A nanobody against dihydrofolate reductase, one edit at a time

The target is dihydrofolate reductase from Cellulosilyticum, possibly one domain of the full protein: MICLIAAVSKNNQIGLHNQMPWHIPEDLAYFREVTSGHTVIMGRKTFESIGKPLPHRTNMVLTTNPNFSAEGVVVLHSLNEALELCKTTTEAVFVIGGGEIYKAFLPFAEYLYITLIDEVVEGDTCFPDYQKDFQLIKSTCSKSQTSTGHYFFFTLWKRIGH
The binder is a nanobody, numbered like the target by simple position along the chain, and its starting sequence is: QVQLVESGGGLVQAGGSLRLSCAASGRTSSIVVMGWFRQAPGKEREFVAAINSYFDLTYYADSVKGRFTISRDNAKNTVYLQMNSLKPEDTAVYYCAASVSWFYAFREESYKYWGQGTQVTVSS

Co-folded model of the target and the binder:
């Protein structure tokens, strides 16, 4: 089962020059709670920016570079390879970015875990258009506020049938 | 604005230990990565260690692995560098740095805020 997990601004931004435009400790705790014990899939650029595998998770890196390797990760060389591997498990697999990886996996996702941040931010990377194909099934207001005083929402979206 | 103040530098004999501290003050709530860099005379500044609180990860330069330990006290907004088994080649000015993003914690250009530096001298 393929899931996407992302934090998305009011203006649909997920990054600026390969950086998050914000830091939200409560969202980090949520990300860790939802993804720990599961498989995560990320692009090579995202992995290189982190520099190490995320602890307590099976880390998979999708890249077209046949020579890429890194200690502690499973390397996947095509979207089809990743999709075939996802068919062999009943457990959730979380796509954690970046932007091109979200776009590639969106057509195959059953659930979207989207933290909606009530801020307009400058960015150069958008989360793909999902609202026509997914239905909001849960929304939970944050306990904390962003550094600019805004609440944010942990939302869960499910793919619309047919 | 974030201000970083290093302390704990000094003169030590080879094989000895020092503990550096870096206190962050100001608008610190958005800091997710704190790290240490060093610059020896006539050399470029190089990465030493970093702690990424966003992903619970620590990073070390190969030259210090197993000898140096980075830690963070989030309540005090302070990062520590415990330096053991010091060598003369560890002699440098040590700079504390901080970033509001988790990207490339091991690269100098990822850091927005810098301290003034503290001198560490290791005698033979």
């Amino acid at each position: 089962m393929i899931c996407l997990i992302a934090a998305v601004s009011k203006n649909n931004q997920i990054g600026l020059h390969n950086q998050m435009p914000w830091h939200i400790p409560e969202d980090l705790a949520y990300f860790r709670e939802v993804t720990s014990g599961h498989t995560v899939i990320m692009g090579r650029k995202t992995f290189e920016s982190i520099g190490k595998p995320l602890p307590h998770r099976t880390n998979m890196v999708l890249t077209t570079n046949p020579n890429f390797s890194a200690e502690g990760v499973v390397v996947l060389h095509s979207l089809n390879e990743a999709l075939e591997l996802c068919k062999t498990t009943t457990e959730a697999v979380f796509v954690i970015g970046g932007g091109e990886i979200y776009k590639a996996f969106l057509p195959f996702a059953e659930y979207l875990y989207i933290t909606l941040i009530d801020e307009v931010v400058e960015g150069d990377t958008c989360f793909p258009d999902y609202q026509k194909d997914f239905q909001l099934i849960k929304s939970t207001c944050s306990k904390s506020q962003t550094s600019t005083g805004h609440y944010f929402f942990f939302t869960l979206w499910k793919r619309i049938g047919h | 604005q974030v201000q970083l103040v290093e302390s704990g530098g000094g003169l030590v004999q080879a094989g000895g230990s020092l503990r550096l501290s870096c206190a962050a003050s100001g608008r610190t709530s958005s800091i997710v990565v704190m790290g240490w860099f060093r610059q020896a005379p006539g050399k470029e500044r190089e990465f030493v260690a970093a702690i990424n609180s966003y992903f619970d990860l620590t990073y070390y330069a190969d030259s210090v692995k197993g000898r140096f330990t980075i830690s963070r006290d989030n309540a005090k907004n302070t990062v520590y560098l415990q330096m053991n088994s010091l060598k003369p080649e560890d002699t440098a000015v040590y700079y504390c740095a901080a970033s509001v993003s988790w990207f490339y914690a091991f690269r100098e250009e990822s850091y927005k805020y810098w301290g003034q530096g503290t001198q560490v001298t290791v005698s033979s």

Every structure here is a computed model, and every effect on binding is a computational call, based on how a structure prediction model scored the interface, not a laboratory measurement.

Round 1. The edits are T58Y in CDR2 and F103S in CDR3, made together. If the pair is tested, it should come out ahead of the working design, by this prediction. Position 58 keeps the same contact through the change: the binder's backbone there hydrogen-bonds to the target's K52. At 103, F packs against the target's N18, Q19 and S49, while S only grazes S49. Elsewhere, the binder's F106 now packs on the target's G51. Perhaps a small polar residue suits the polar surroundings of 103 better than a large greasy ring, but the two edits are not separated, so neither earns the credit alone. Both are carried forward.

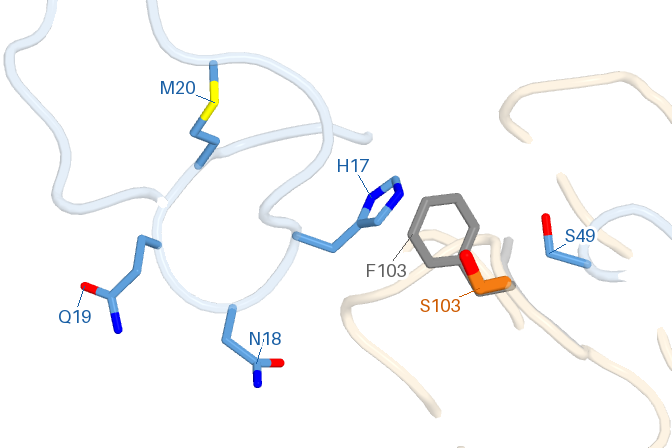
F103S, with the old side chain in gray, the new one in orange and the target's H17, N18, Q19, M20 and S49 in blue. These views use one predicted model apiece and draw its polar contacts as dashes; the text counts only contacts that most of the models share.

Round 2. The edit is Y58H, in CDR2. With this mutant, target binding is predicted to be strongly diminished. Y58 holds the target's K52 through its backbone, and with H58 the model no longer finds a placement it trusts. The contacts do not explain why. The same backbone bond is modelled with either T or Y at this position, so the side chain must matter in some way the contact list does not show. The working design keeps Y58.

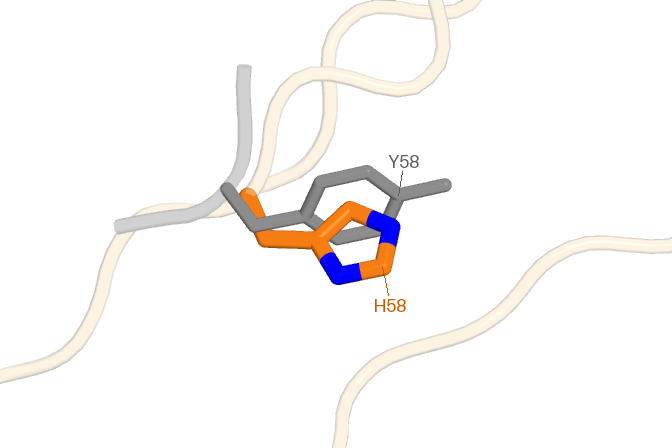
Y58H laid onto the earlier design's pose, with no target residue close enough to be drawn.

Round 3. The edits are S53V and Y54E, neighbors in CDR2. The affinity call for the pair is a large predicted decline from the working design. Before the change, S53 has no steady partner on the target, and Y54 lightly touches the target's D27 and L28. Afterward, neither residue has a reliable modelled position. One plausible reason is that E54 brings a negative charge close to D27, which is also negative, and gives up an aromatic ring beside the greasy L28. S53V could contribute as well, and this round cannot divide the blame. Neither edit is kept.

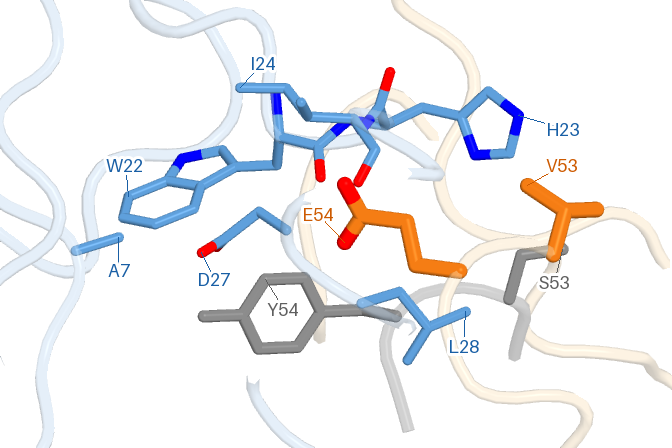
S53V and Y54E laid onto the earlier design's pose, near the target's A7, W22, H23, I24, D27 and L28.

Round 4. The edit is S53L, in CDR2. For this variant, the predicted affinity shows a large loss. S53 makes no steady contact with the target, so there is no obvious interaction to lose, yet with L53 the modelled complex is no longer dependable. The contacts say little about the cause. It may be that a purely greasy side chain is a poor fit where no steady partner covers it. S53 stays in the working design.

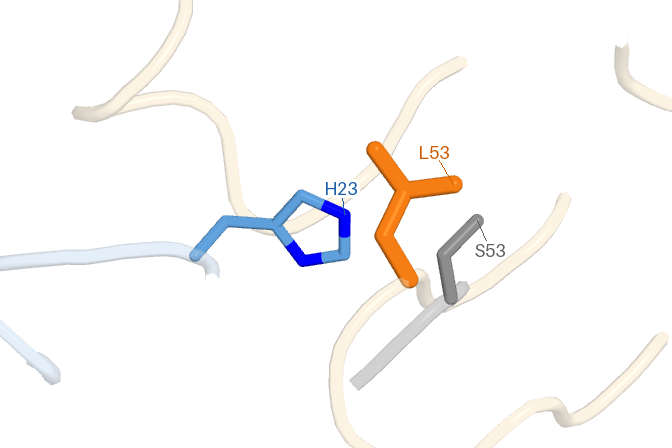
S53L, with the target's H23 drawn.

Round 5. The edits are Y54D and D56W, both in CDR2. If they are tested together, they should come out far behind the working design, according to the model. Y54 has its light touch on the target's D27 and L28, and D56 lies near R32 and P55, also touching only lightly. With both changed, the model gives no pose worth trusting. The swap removes an aromatic ring from beside L28 and a negative charge from beside the positive R32, and either loss could plausibly hurt. Because they come together, their shares are unknown. The working design is unchanged.

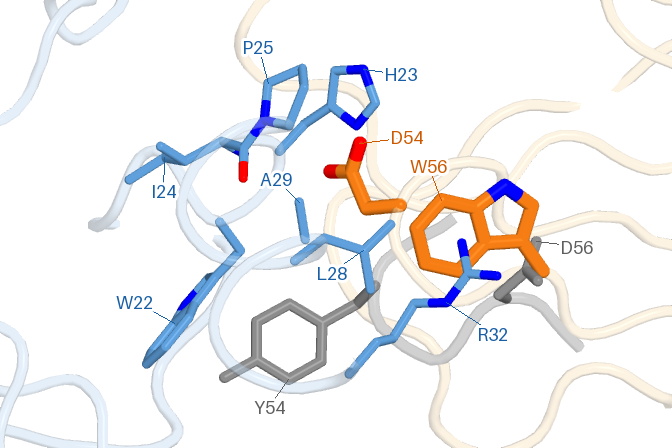
Y54D and D56W laid onto the earlier design's pose, near the target's W22, H23, I24, P25, L28, A29 and R32.

Round 6. The edit is Y59E, in CDR2. In this mutant, target binding is predicted to be greatly diminished. Y59 does two jobs: its side chain hydrogen-bonds to the backbone of the target's I50, and it packs against K52. With E59, the model cannot place the interface with confidence. E could in principle attract the positive K52, so charge alone does not account for the fall. The likelier inference is that the broad aromatic ring is missed. Y59 remains.

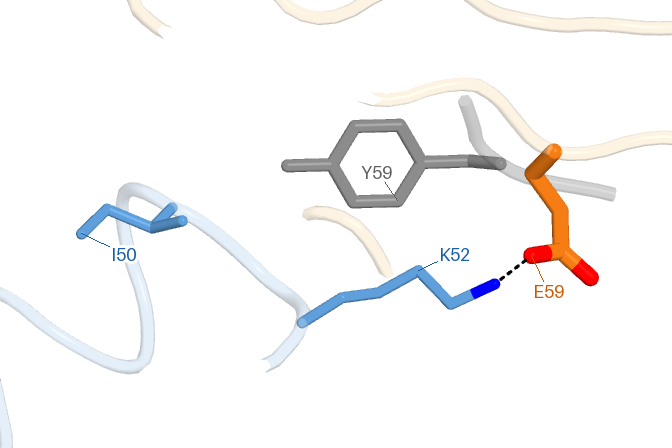
Y59E, with the target's I50 and K52.

Round 7. The edit is F106L, in CDR3. The affinity call is again a large predicted decline from the working design. F106 packs on the target's G51, a contact that appeared in round 1. With L106, no trustworthy pose comes back. Both residues are greasy, so greasiness by itself seems not to be enough here, and the flat aromatic ring may be what matters. F106 is retained.

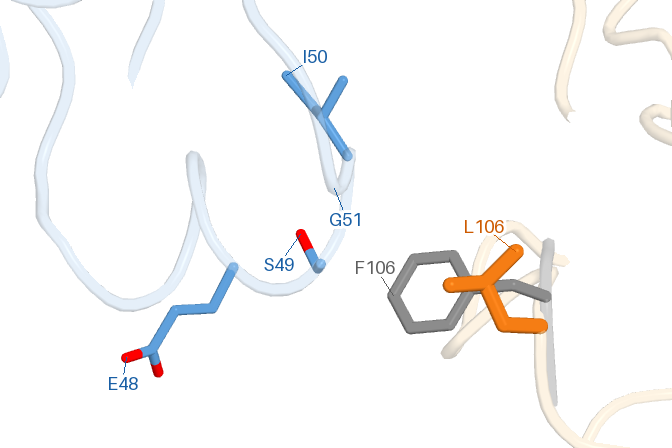
F106L laid onto the earlier design's pose, near the target's E48, S49, I50 and G51.

Round 8. The edit is L57T, in CDR2. The variant's predicted affinity shows a large loss. L57 packs on the target's K52 and P55, and with T57 the model is unsure where the binder sits. T is smaller and more polar than L, so it probably offers less greasy surface to P55 and to the carbon chain of K52. The working design keeps L57.

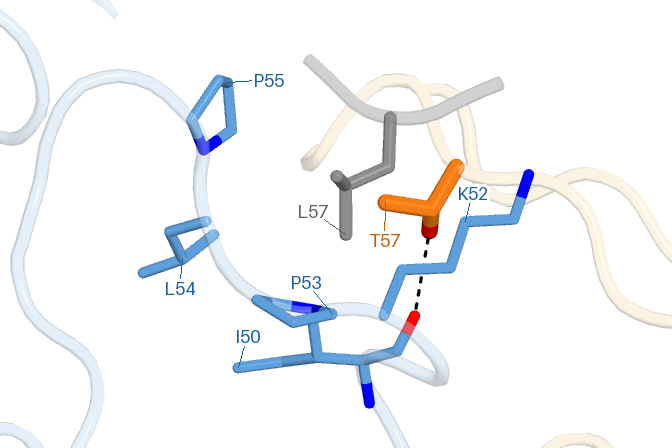
L57T, with the target's I50, K52, P53, L54 and P55.

Round 9. The edits are S53Y in CDR2 and A105P in CDR3. If this pair is tested, it should come out ahead of the working design, the model predicts. S53 has no steady contact, whereas Y53 gains a hydrogen bond from its backbone to the target's R32. At 105 the change is small: A105 brushes S49, and P105 brushes S49 and I50. The new bond is a reasonable candidate for the gain, but the edits are not tested apart. Both are carried forward.

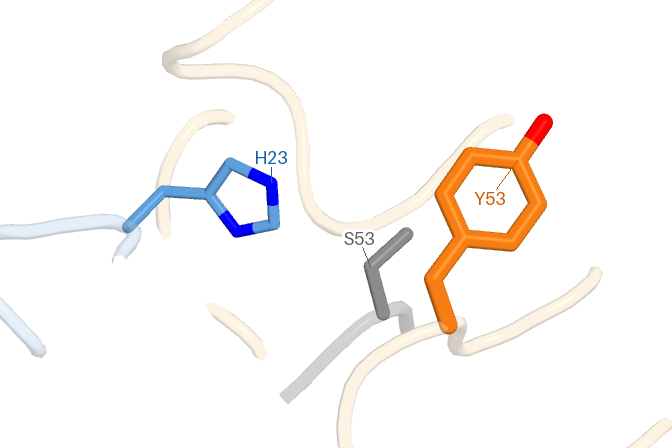
S53Y, with the target's H23 drawn.

Round 10. The edits are Y54T in CDR2 and S101L in CDR3. In this double mutant, target binding is predicted to be severely diminished. In the current model Y54 packs on the target's L16 and L28, and S101 packs on Q19. After the change, neither has a position the model will stand behind. T54 is too small to replace the ring's greasy surface, while L101 sets a greasy group against the polar Q19. Either could matter, and the round does not say which. Both edits are dropped.

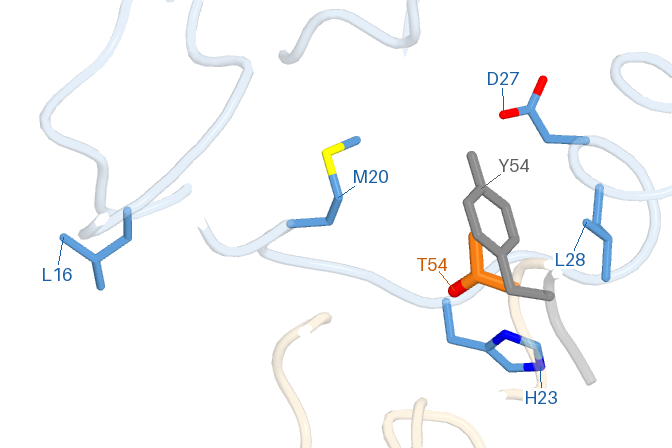
Y54T, with the target's L16, M20, H23, D27 and L28.

Round 11. The edit is Y54E, in CDR2, now without a partner. The affinity call is a large predicted decline from the working design. Y54 packs on the target's L16 and L28. E54 instead forms a hydrogen bond to H23, so a new polar contact appears and the prediction still falls steeply. The simplest inference is that one hydrogen bond does not repay the loss of an aromatic ring against two greasy leucines. Y54 stays.

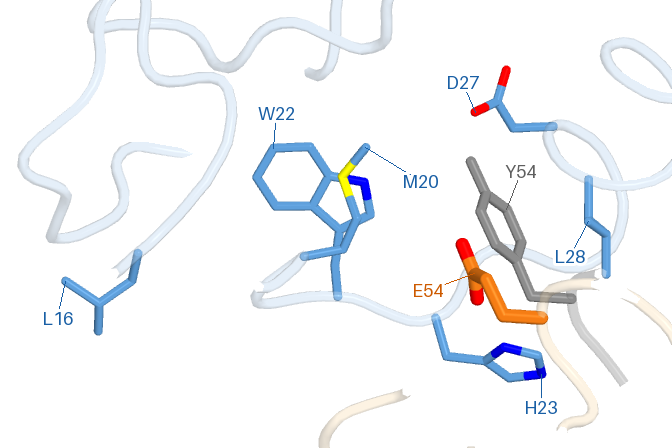
Y54E, with the target's L16, M20, W22, H23, D27 and L28.

Round 12. The edits are S103G and F106Y, both in CDR3. For this variant, the predicted affinity shows a plain loss, smaller than those in the rounds where the pose falls apart. The side chain of S103 hydrogen-bonds to the backbone of the target's N18. G103 has no side chain to do so and only skims S49. F106 packs on G51, while Y106 merely brushes it. Both positions lose contact, so the drop makes sense, but it cannot be assigned to one of them. The working design keeps S103 and F106.

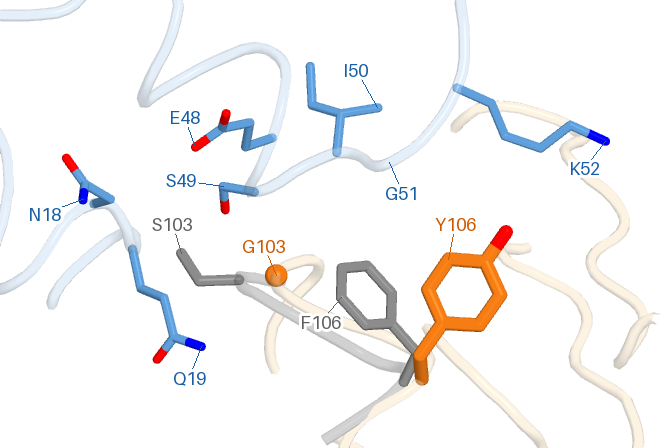
S103G and F106Y, with the target's N18, Q19, E48, S49, I50, G51 and K52.

Round 13. The edit is F55L, in CDR2. If F55L is tested, it should come out ahead of the working design, by the model's estimate. F55 packs on the target's L16, F31, I50 and L54. L55 has fewer partners, L28 and F31, both greasy. Nearby, the binder's V32 now packs on L28 and Y54 on P25, while W102 loses its packing on S49. A plausible reading is that the smaller L still suits the greasy patch and leaves room for its neighbors to close in. F55L is carried forward.

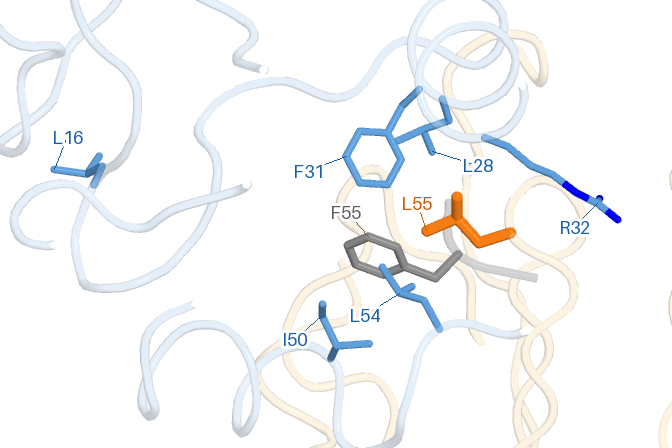
F55L, with the target's L16, L28, F31, R32, I50 and L54.

Round 14. The edits are L57A in CDR2 and P105L in CDR3. In this double mutant, target binding is predicted to be heavily diminished. L57 packs on the target's K52, L54 and P55, while P105 only grazes S49 and I50. With both changed, the model offers no firm pose. A57 is much smaller than L, and L57T alone also fell far, so lost packing at 57 is a likely contributor. The part played by P105L remains unknown. Neither edit is kept.

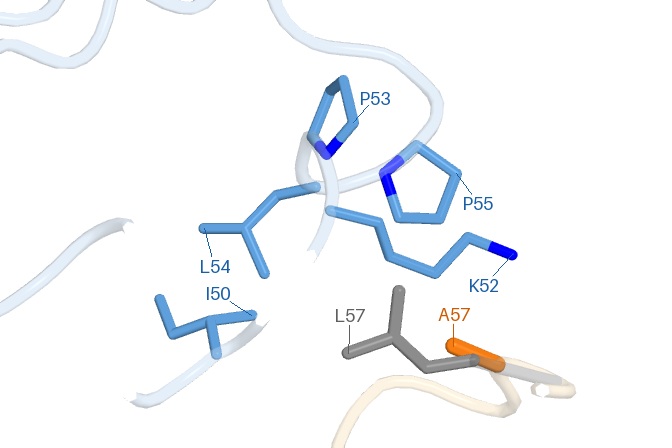
L57A laid onto the earlier design's pose, near the target's I50, K52, P53, L54 and P55.

Round 15. The edit is Y53S, in CDR2, which returns this position to its starting residue. The affinity call is a predicted improvement over the working design. Position 53 itself hardly changes, since Y53 and S53 both touch the target's R32 only lightly. The gains are in CDR3: V100 and W102 each form a backbone hydrogen bond with the target's H23, and Y104 packs on Q19. Perhaps the smaller S lets the loops settle more closely, though the contacts do not prove that link. S53 is carried forward, alongside Y58, S103, P105 and L55.

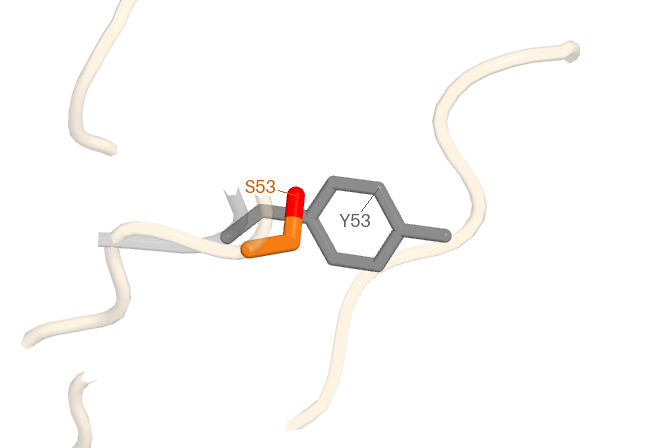
Y53S, with no target residue close enough to be drawn.

Round 16. The edit is N52G, in CDR2. For this variant, the predicted affinity shows a large loss. N52 makes only a faint contact with the target's L28, yet with G52 the model has no confidence in the complex. So slight a contact does not explain so large a fall. N52 may matter to the binder's own loop more than to the target, but nothing here tests that. N52 stays.

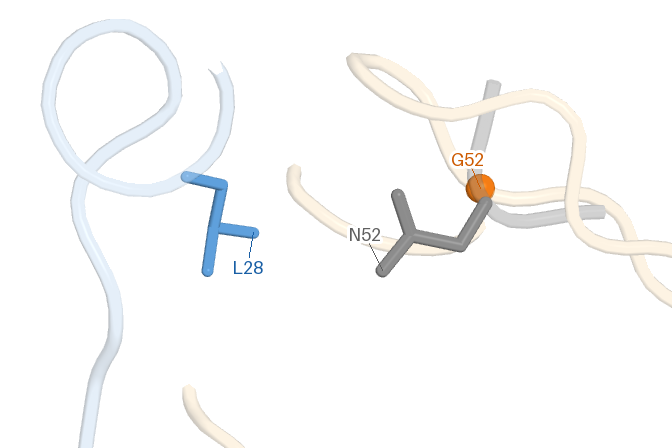
N52G laid onto the earlier design's pose, near the target's L28.

The best design overall is the one standing after round 15. It differs from the start by F55L, T58Y, F103S and A105P, and is predicted to bind far better than the start: QVQLVESGGGLVQAGGSLRLSCAASGRTSSIVVMGWFRQAPGKEREFVAAINSYLDLYYYADSVKGRFTISRDNAKNTVYLQMNSLKPEDTAVYYCAASVSWSYPFREESYKYWGQGTQVTVSS

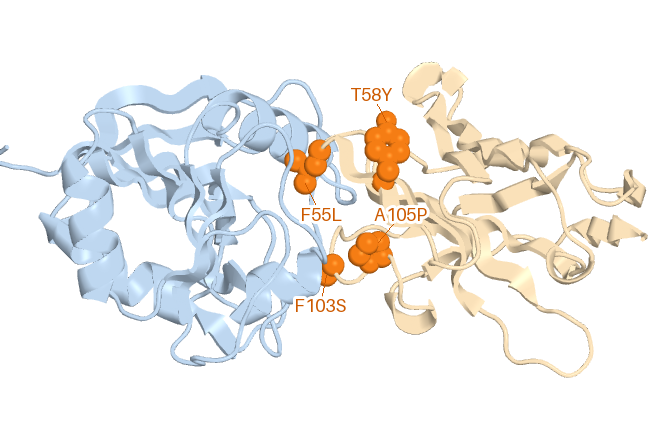
The whole final complex, with the target in pale blue, the binder in pale orange and the side chains that differ from the start as orange spheres.

What this target wants from a binder

The predictions favor a CDR2 that presents greasy and aromatic side chains. Position 54 wants the ring of Y, which ends up on the target's P25 and L28; E alone falls far, and D and T fall far in pairs. Position 55 favors L over F, against L28 and F31. Position 57 wants the full size of L over K52, L54 and P55, since T alone and A in a pair both fare badly. Position 59 wants Y, which combines a ring with a hydrogen bond to the backbone of I50.

Other CDR2 positions need more caution. D56 pairs its negative charge with the target's positive R32, though it was only ever changed along with Y54. At 58, Y is favored over H for reasons the contacts leave open, and its advantage over T was seen only alongside F103S. At 53, S does best in the final setting, Y helped earlier in a pair, and the greasy L is best avoided. N52 is best left alone.

In CDR3, the predictions favor an aromatic F at 106, beside G51, and a small polar S at 103, although the evidence for S comes from paired edits. P at 105 also arrived in a pair, so its own value is uncertain. V100 and W102 hold H23, S101 bonds to the backbone of M20, and Y104 covers Q19, E48 and S49. V100, W102 and Y104 were never varied, so their importance is inferred from contacts alone.

The broad lesson is to keep rings and greasy bulk over the target's greasy patches, keep a negative charge near R32, and not to expect a single new hydrogen bond to make up for lost packing.